# A minibinder against a polymerase beta nucleotidyltransferase domain

The starting design is an 88-residue minibinder that rests its third and fourth helices, and the loop between them, against a helical stretch of its target. That target is a bacterial polymerase beta nucleotidyltransferase domain-containing protein, possibly a single domain of it.

Target sequence: MQNNTKLLELKELLAVQSELELVILVGSQAHGNANQDSDWDFAIRWIEYLEPMQQLAKTERLRRLLAKQLLQTDVNIDLIDLCRATLAMRAVVAEEGLILKGEESLAWAHFLQRTWRDLEGFYWNKIYAA

Starting binder sequence: SNNAKARVALLAAAVSGKDPNVSREAVREVLEQFVSADFADSIIKNAKDMEEEDVVGLLRKSGTGVGDLSDKELLSIGRAVIAVAKRN

Computed backbone of the complex, before any changes:
């Protein structure tokens, strides 16, 4: 019950963040295995062609807003840029993440398509590298 | 350092007094206490679409020596940056 309310409030906060395309909760908070000291890990994607300084400023603003909403300090909010994520992190996002914004977007569909394609290639190489 | 705090205090006083001569260069010099010259210029260039707290967030994330400043001092810098960025 409280987890659903917290989740709904997070989705509402994220929905009004302009130029934010994707937000996916990952890690222990996504799976309910968190303790009081667990970080909050969010994978995010801003729209393309956002000026780099604006993207940085908006990311730090988002960190402050999430920390306030979750009653955390800023250092406990980890924002992971999906555009720079490793294949391992992309796999976690795609397989285990709880999507909070952008589930019906082309950005999400393209992310999933690329990630599954790259994972298939990785697994084939692993199988045949022996 | 004490010099950085003194410069911040002078900038805050000028902004509070609505001094029309508070220049982009004065604000840039304060920013350069904490970030590179290029980063300072980029902040000012983009600040018309920011709020005071956005500038503070950038300084906390990317700045060196920012931990010596109070929240009030940081907000004074942010205010000054926004003011010079929005000037026509």
């Amino acid at each position: 019950m409280q987890n659903n309310t917290k989740l709904l409030e997070l989705k509402e906060l994220l929905a009004v963040q302009s130029e934010l395309e994707l937000v996916i909760l990952v890690g222990s908070q996504a799976h309910g295995n968190a303790n009081q000291d667990s970080d909050w890990d969010f994978a995010i994607r801003w729209i393309e062609y956002l000026e780099p300084m604006q993207q940085l400023a908006k990311t730090e603003r988002l960190r402050r807003l999430l920390a306030k909403q979750l009653l955390q300090t800023d250092v406990n909010i980890d924002l992971i840029d999906l555009c720079r994520a490793t294949l391992a992190m992309r796999a976690v996002v795609a397989e285990e993440g709880l999507i909070l914004k952008g589930e019906e977007s082309l950005a999400w569909a393209h992310f999933l398509q690329r990630t599954w394609r790259d994972l298939e290639g990785f697994y084939w190489n692993k199988i045949y590298a022996a | 350092s004490n010099n950085a705090k003194a410069r911040v205090a002078l900038l805050a006083a000028a902004v509070s007094g609505k001094d029309p001569n508070v220049s982009r260069e004065a604000v840039r010099e304060v920013l350069e206490q904490f970030v590179s010259a290029d980063f300072a210029d980029s902040i000012i260039k983009n600040a018309k679409d920011m709020e005071e707290e956005d500038v503070v967030g950038l300084l906390r994330k990317s700045g060196t020596g920012v931990g010596d400043l109070s929240d009030k001092e940081l907000l004074s810098i942010g205010r000054a940056v926004i003011a010079v960025a929005k000037r026509n």

All structures and binding outcomes here are computed predictions, and none has been measured in an experiment.

Binder F39, I43, N46 and L58 gather around target M53, which forms a nonpolar patch with L56 and A57. Farther along, the target helix is charged: binder D54 makes salt bridges with target R61 and R64, and binder K61 lies against target E60. Each mutant is made from, and compared with, the best design so far, called the working design.

## Helix 4 and the nonpolar patch

L58H changes a helix 4 leucine that lies against target M53, L56 and A57. The mutant is inferior by the score. It has no reliable pose, so its contacts are unknown, but a polar imidazole is probably a poor match for these nonpolar side chains.

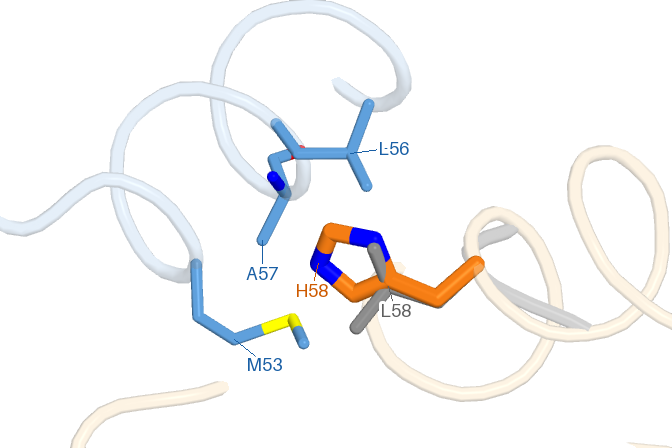
Binder L58H laid onto the earlier design's pose, with the old side chain gray, the new one orange, and target M53, L56 and A57 blue. These views use one predicted model apiece and draw its polar contacts as dashes; a bond that most other predictions lack is treated as absent in the text.

K61R replaces the binder lysine that touches target E60 and sits near the like charge of target R63. The modelled interaction gets much stronger, and this mutant becomes the working design. The arginine keeps both neighbours and adds a salt bridge to E60, which its broad guanidinium group may reach more readily than lysine's amine. Elsewhere, binder M50 meets target M53, while binder E51 touches target R61 and pairs with target R64.

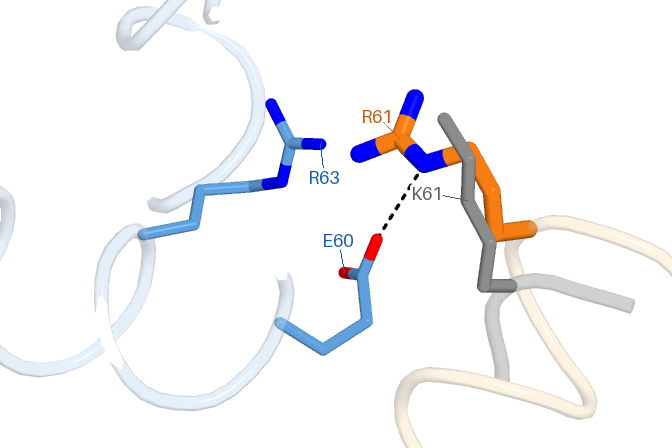
Binder K61R beside target E60 and R63.

A47L enlarges a binder loop alanine that has no steady contact with the target. By the score the result is inferior, and alanine stays. The leucine reaches target M53 and A57, and binder M50 trades target M53 for K58. Binder D49 loses a backbone hydrogen bond to target R61, and binder E51 stops resting on that arginine. These losses along the loop may outweigh the added nonpolar contact.

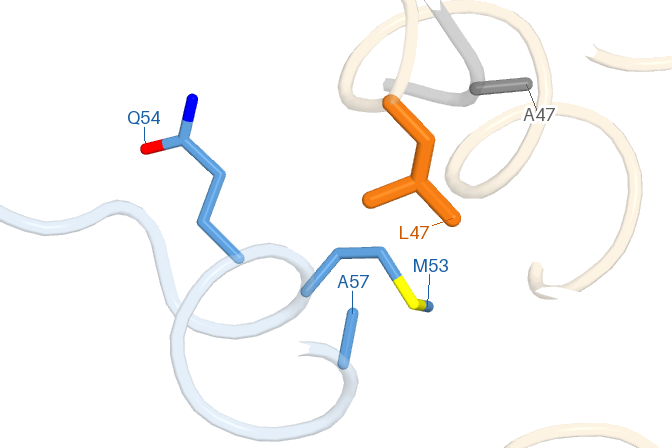
Binder A47L with target M53, Q54 and A57.

R61L puts a leucine in place of the binder arginine that pairs with target E60 near R63. The modelled interaction becomes far weaker. No dependable pose emerges, though leucine can offer E60 neither charge nor a hydrogen bond, which is a likely cause.

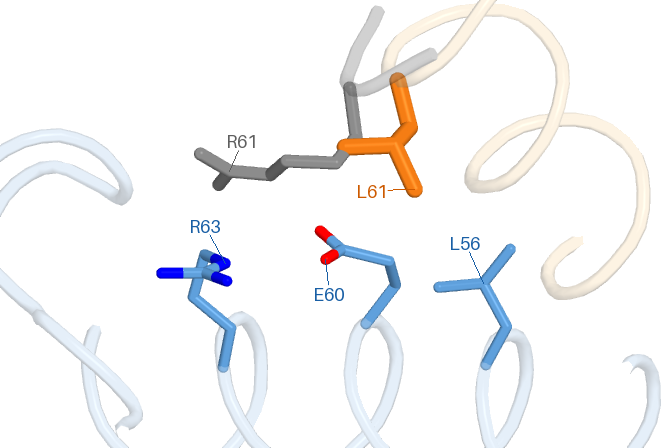
Binder R61L near target L56, E60 and R63.

L58Y brings an aromatic ring to the binder position that covers target M53, L56 and A57. This mutant is far inferior by the score and cannot be placed with confidence. Tyrosine may be too long and rigid for the space that leucine fills between the two helices.

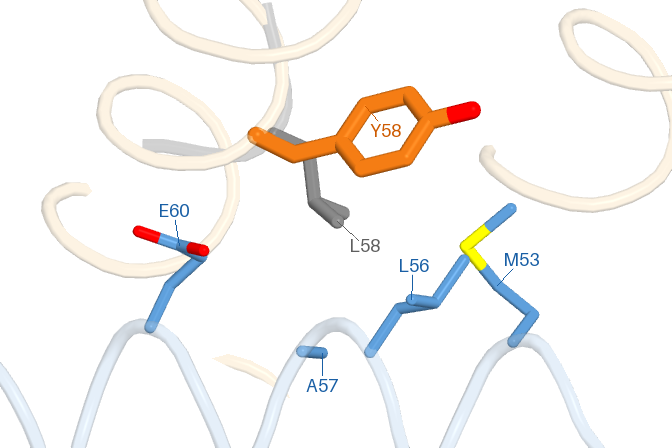
Binder L58Y laid onto the earlier design's pose, with target M53, L56, A57 and E60.

I43M/A47L changes the binder isoleucine that touches target M53 together with the loop alanine, which has no steady partner. The pair is superior by the score, and both mutations are carried forward. M43 and L47 each contact M53. Binder N46 now touches and hydrogen bonds to target E51, and makes a backbone hydrogen bond with target Q54. The loop loses the same contacts as with A47L alone.

Since A47L alone is inferior, methionine makes the difference in this setting, perhaps because its flexible chain lets helix 3 settle around M53. Whether I43M needs the leucine is untested.

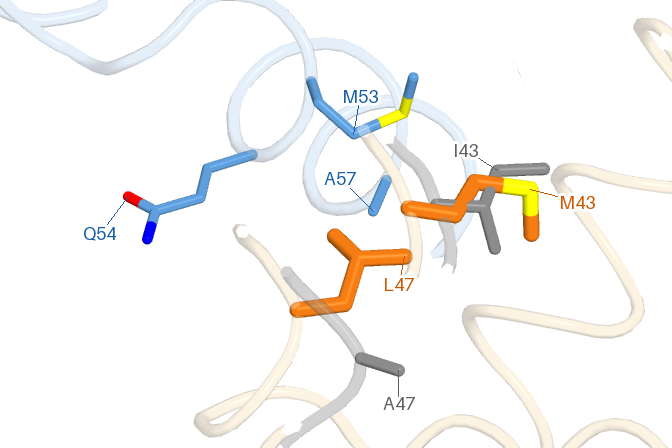
Binder I43M/A47L around target M53, Q54 and A57.

## The loop and the charged face of the target helix

G57R adds a long, positive side chain to helix 4, where glycine only grazes target E60. The modelled interaction weakens, so glycine stays. The arginine lies against target E60 and R64 and forms a salt bridge with target D74, but it also brings its charge close to that of R64. Binder L58 gains contact with target A57, while binder N46 loses its hydrogen bond to target E51. Crowding and repulsion may cost more than the new bridge returns.

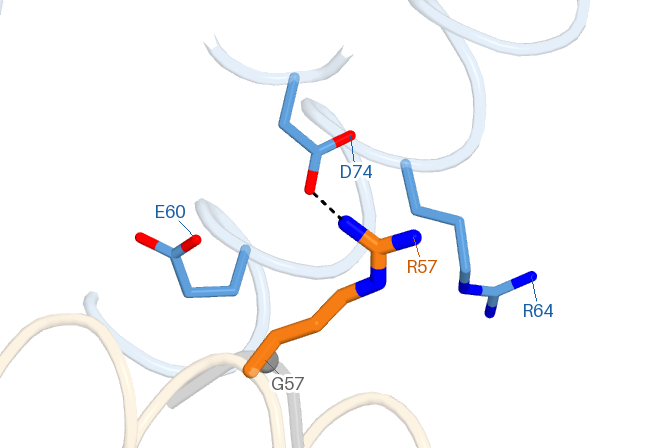
Binder G57R among target E60, R64 and D74.

D54N/R61P alters two charged binder residues: the aspartate that pairs with target R61 and R64, and the arginine that pairs with target E60. The score puts this mutant far below the working design, and its pose is uncertain. Both charges are gone, and proline tends to disrupt a helix, but the effects of the two mutations cannot be separated.

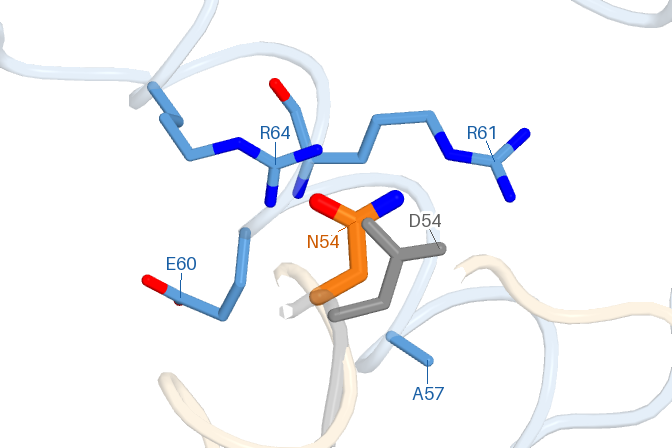
Binder D54N laid onto the earlier design's pose, with target A57, E60, R61 and R64.

M50E puts an acid in the binder loop, where methionine now touches target A57, K58 and R61. The mutant is inferior by the score. Glutamate keeps the A57 contact and forms a salt bridge with K58, but binder N46 loses its hydrogen bond and packing with target E51. An exposed ion pair may be too little compensation.

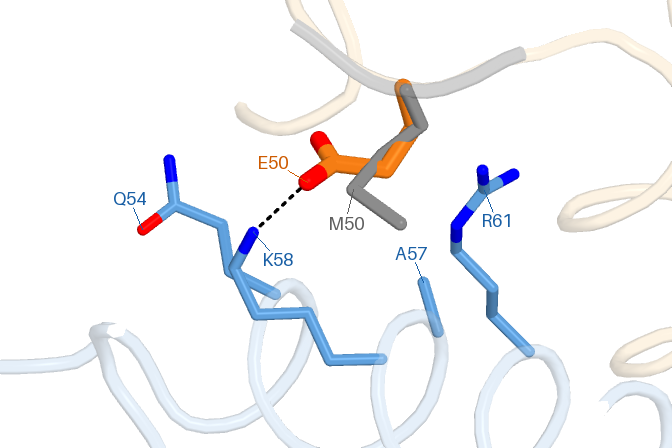
Binder M50E with target Q54, A57, K58 and R61.

M50A shortens the same methionine, which rests on target A57, K58 and R61. The modelled interaction gets stronger, and alanine joins the working design. It only brushes A57, yet binder E51 gains packing and a salt bridge with target R61, and binder D54 reaches target A57. Binder R61 stops packing against target E60 but keeps the salt bridge. A small residue plausibly leaves its neighbours room that neither methionine nor glutamate allows.

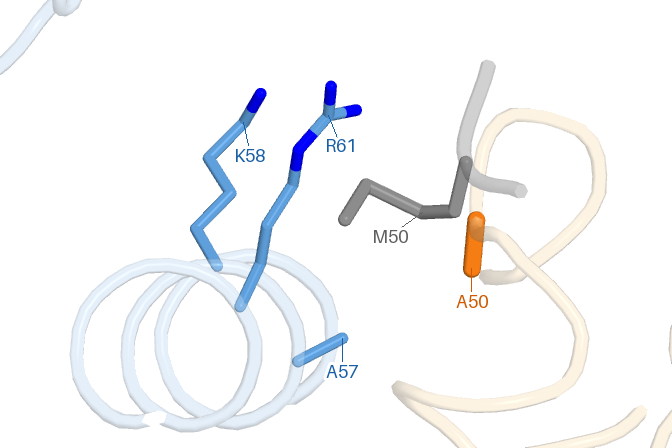
Binder M50A with target A57, K58 and R61.

## Side chains along helices 3 and 4

E53S/L58F changes the binder glutamate that lies against target R64 and the leucine that now contacts target L56, A57 and E60. The mutant is far inferior by the score, with no trustworthy pose. A poorly fitting ring at position 58 would agree with the histidine and tyrosine results, although shortening E53 may also matter.

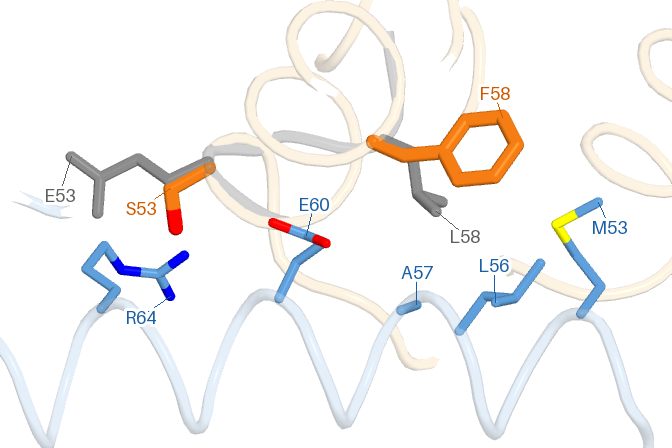
Binder E53S/L58F laid onto the earlier design's pose, with target M53, L56, A57, E60 and R64.

M43L/R61Y replaces the binder methionine on target M53 and the arginine that pairs with target E60 and leans on R63. A much weaker modelled interaction follows, and the new contacts cannot be assigned. Losing the charge opposite E60 is a plausible cause, as in R61L, but M43L is not tested separately.

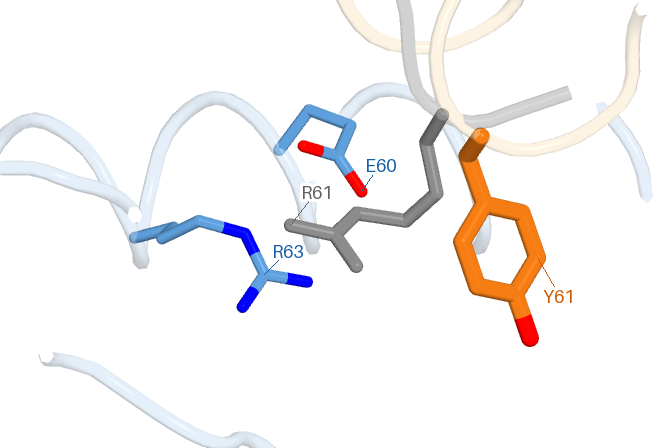
Binder R61Y beside target E60 and R63.

M43Y/N46H places two rings on helix 3. Binder M43 touches target M53, while N46 touches target E51 and M53 and makes hydrogen bonds with E51 and, through the backbone, Q54. By the score this pair is far inferior. Tyrosine still meets M53, but histidine keeps only the packing against target E51. Binder F39 also leaves target L56, and binder D54 leaves target A57. The bulkier pair may unseat the helix, though neither mutation can be blamed individually.

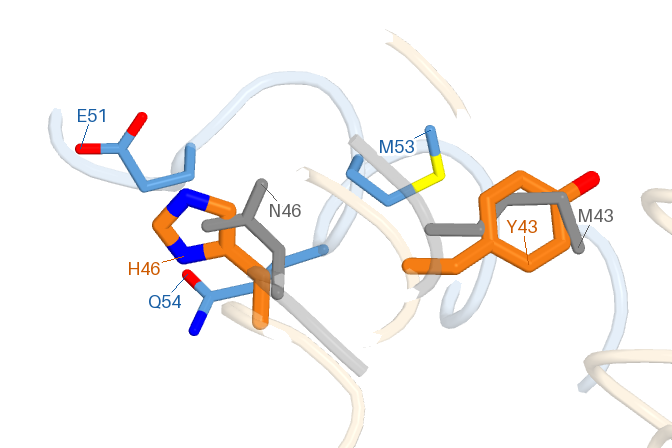
Binder M43Y/N46H with target E51, M53 and Q54.

## Around target E60

R61D reverses the charge of the binder arginine that bridges to target E60 and lies against R63. The modelled interaction gets far weaker. Aspartate forms a salt bridge with R63 but sits close to the like charge of E60. Although the target offers both charges here, E60 appears to be the one that needs a partner.

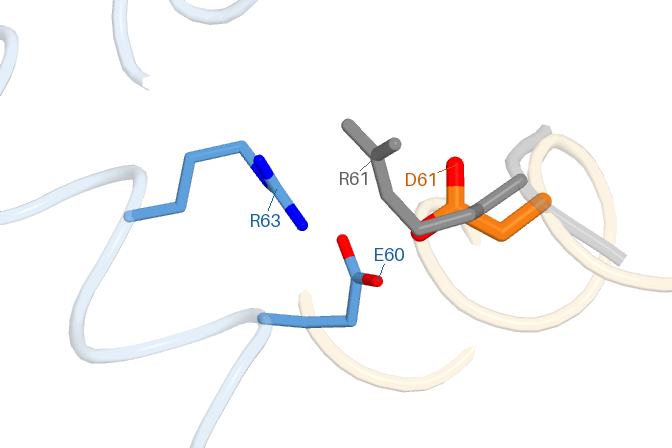
Binder R61D beside target E60 and R63.

L58F/R61N changes the binder leucine on target L56, A57 and E60 along with the arginine paired with E60. The mutant is far inferior by the score and yields no reliable placement. Extra bulk at position 58, the missing charge at 61, or both could be responsible.

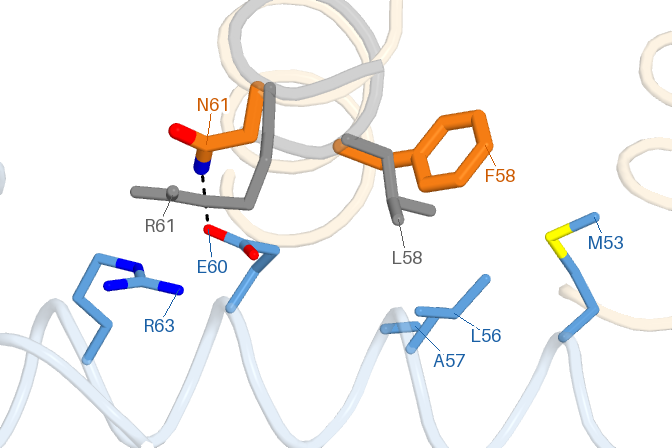
Binder L58F/R61N with target M53, L56, A57, E60 and R63.

G57E puts an acid at the binder glycine that lightly touches target E60. The modelled interaction weakens greatly. Glutamate lies against E60, close to the negative charges of both that residue and target D74. Binder R61 regains packing with E60, but binder N46 loses its hydrogen bonds with target E51 and Q54. Arginine at position 57 also disturbs N46, so a long side chain may shift the binder, with repulsion from the target's acids adding to the cost here.

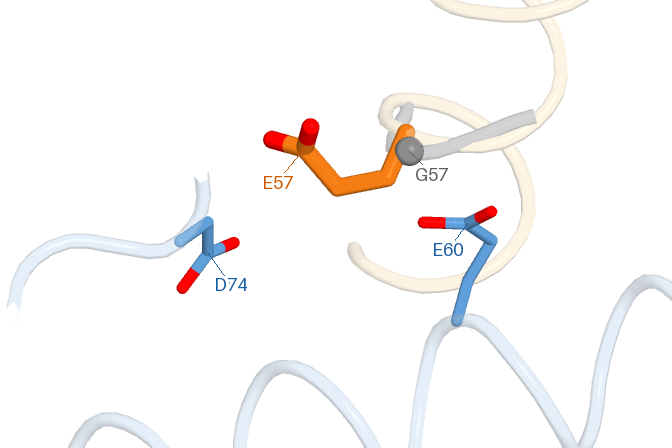
Binder G57E near target E60 and D74.

R61S substitutes a small polar residue for the binder arginine that pairs with target E60 and touches R63. The mutant is inferior by the score, and arginine stays. Serine hydrogen bonds to E60, while binder E51 loses its salt bridge to target R61 and binder D54 loses contact with target A57. Keeping a polar partner for E60 may explain why the setback is milder than with leucine or aspartate.

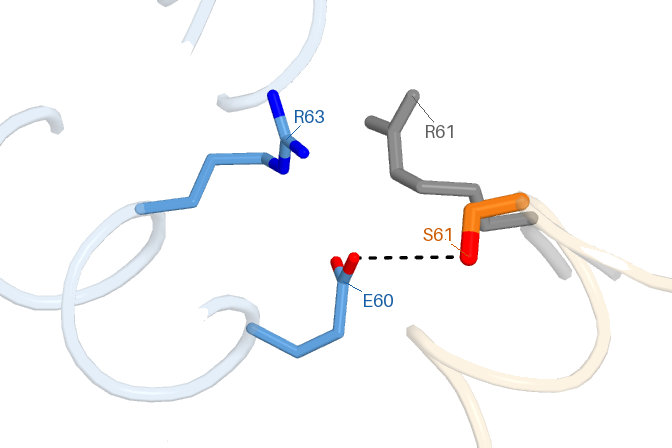
Binder R61S beside target E60 and R63.

## The whole interface

The best design of the series carries I43M/A47L/M50A/K61R. It is far superior to the starting design by the score, and its interface is predicted with confidence.

Final binder sequence: SNNAKARVALLAAAVSGKDPNVSREAVREVLEQFVSADFADSMIKNLKDAEEEDVVGLLRRSGTGVGDLSDKELLSIGRAVIAVAKRN

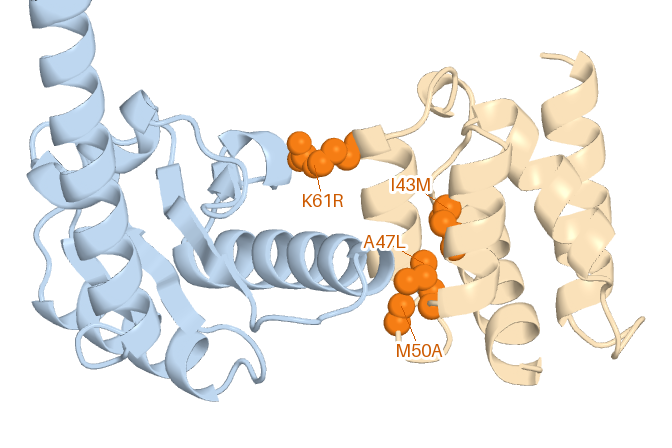
The final complex, with the target pale blue, the binder pale orange, and the side chains that differ from the start as orange spheres.

The predictions favor a binder that covers target M53, L56 and A57 with well-fitting nonpolar side chains: F39, the combination of M43 and L47, and leucine at 58. At the edge of this patch, binder N46 supplies hydrogen bonds with target E51 and Q54. On the charged stretch, the favored design sets the acids E51 and D54 against target R61 and R64, with binder E53 resting on R64. Arginine at binder position 61, paired with target E60, gives the largest predicted gain.

The predictions also favor small residues at two binder positions, alanine at 50 and glycine at 57. They disfavor rings at 58, the aromatic pair tried at 43 and 46, long charged side chains at 57, and a nonpolar or acidic residue at 61. A new salt bridge alone is a poor guide: G57R, M50E and R61D each make one, and each weakens the modelled interaction while giving up an existing polar contact.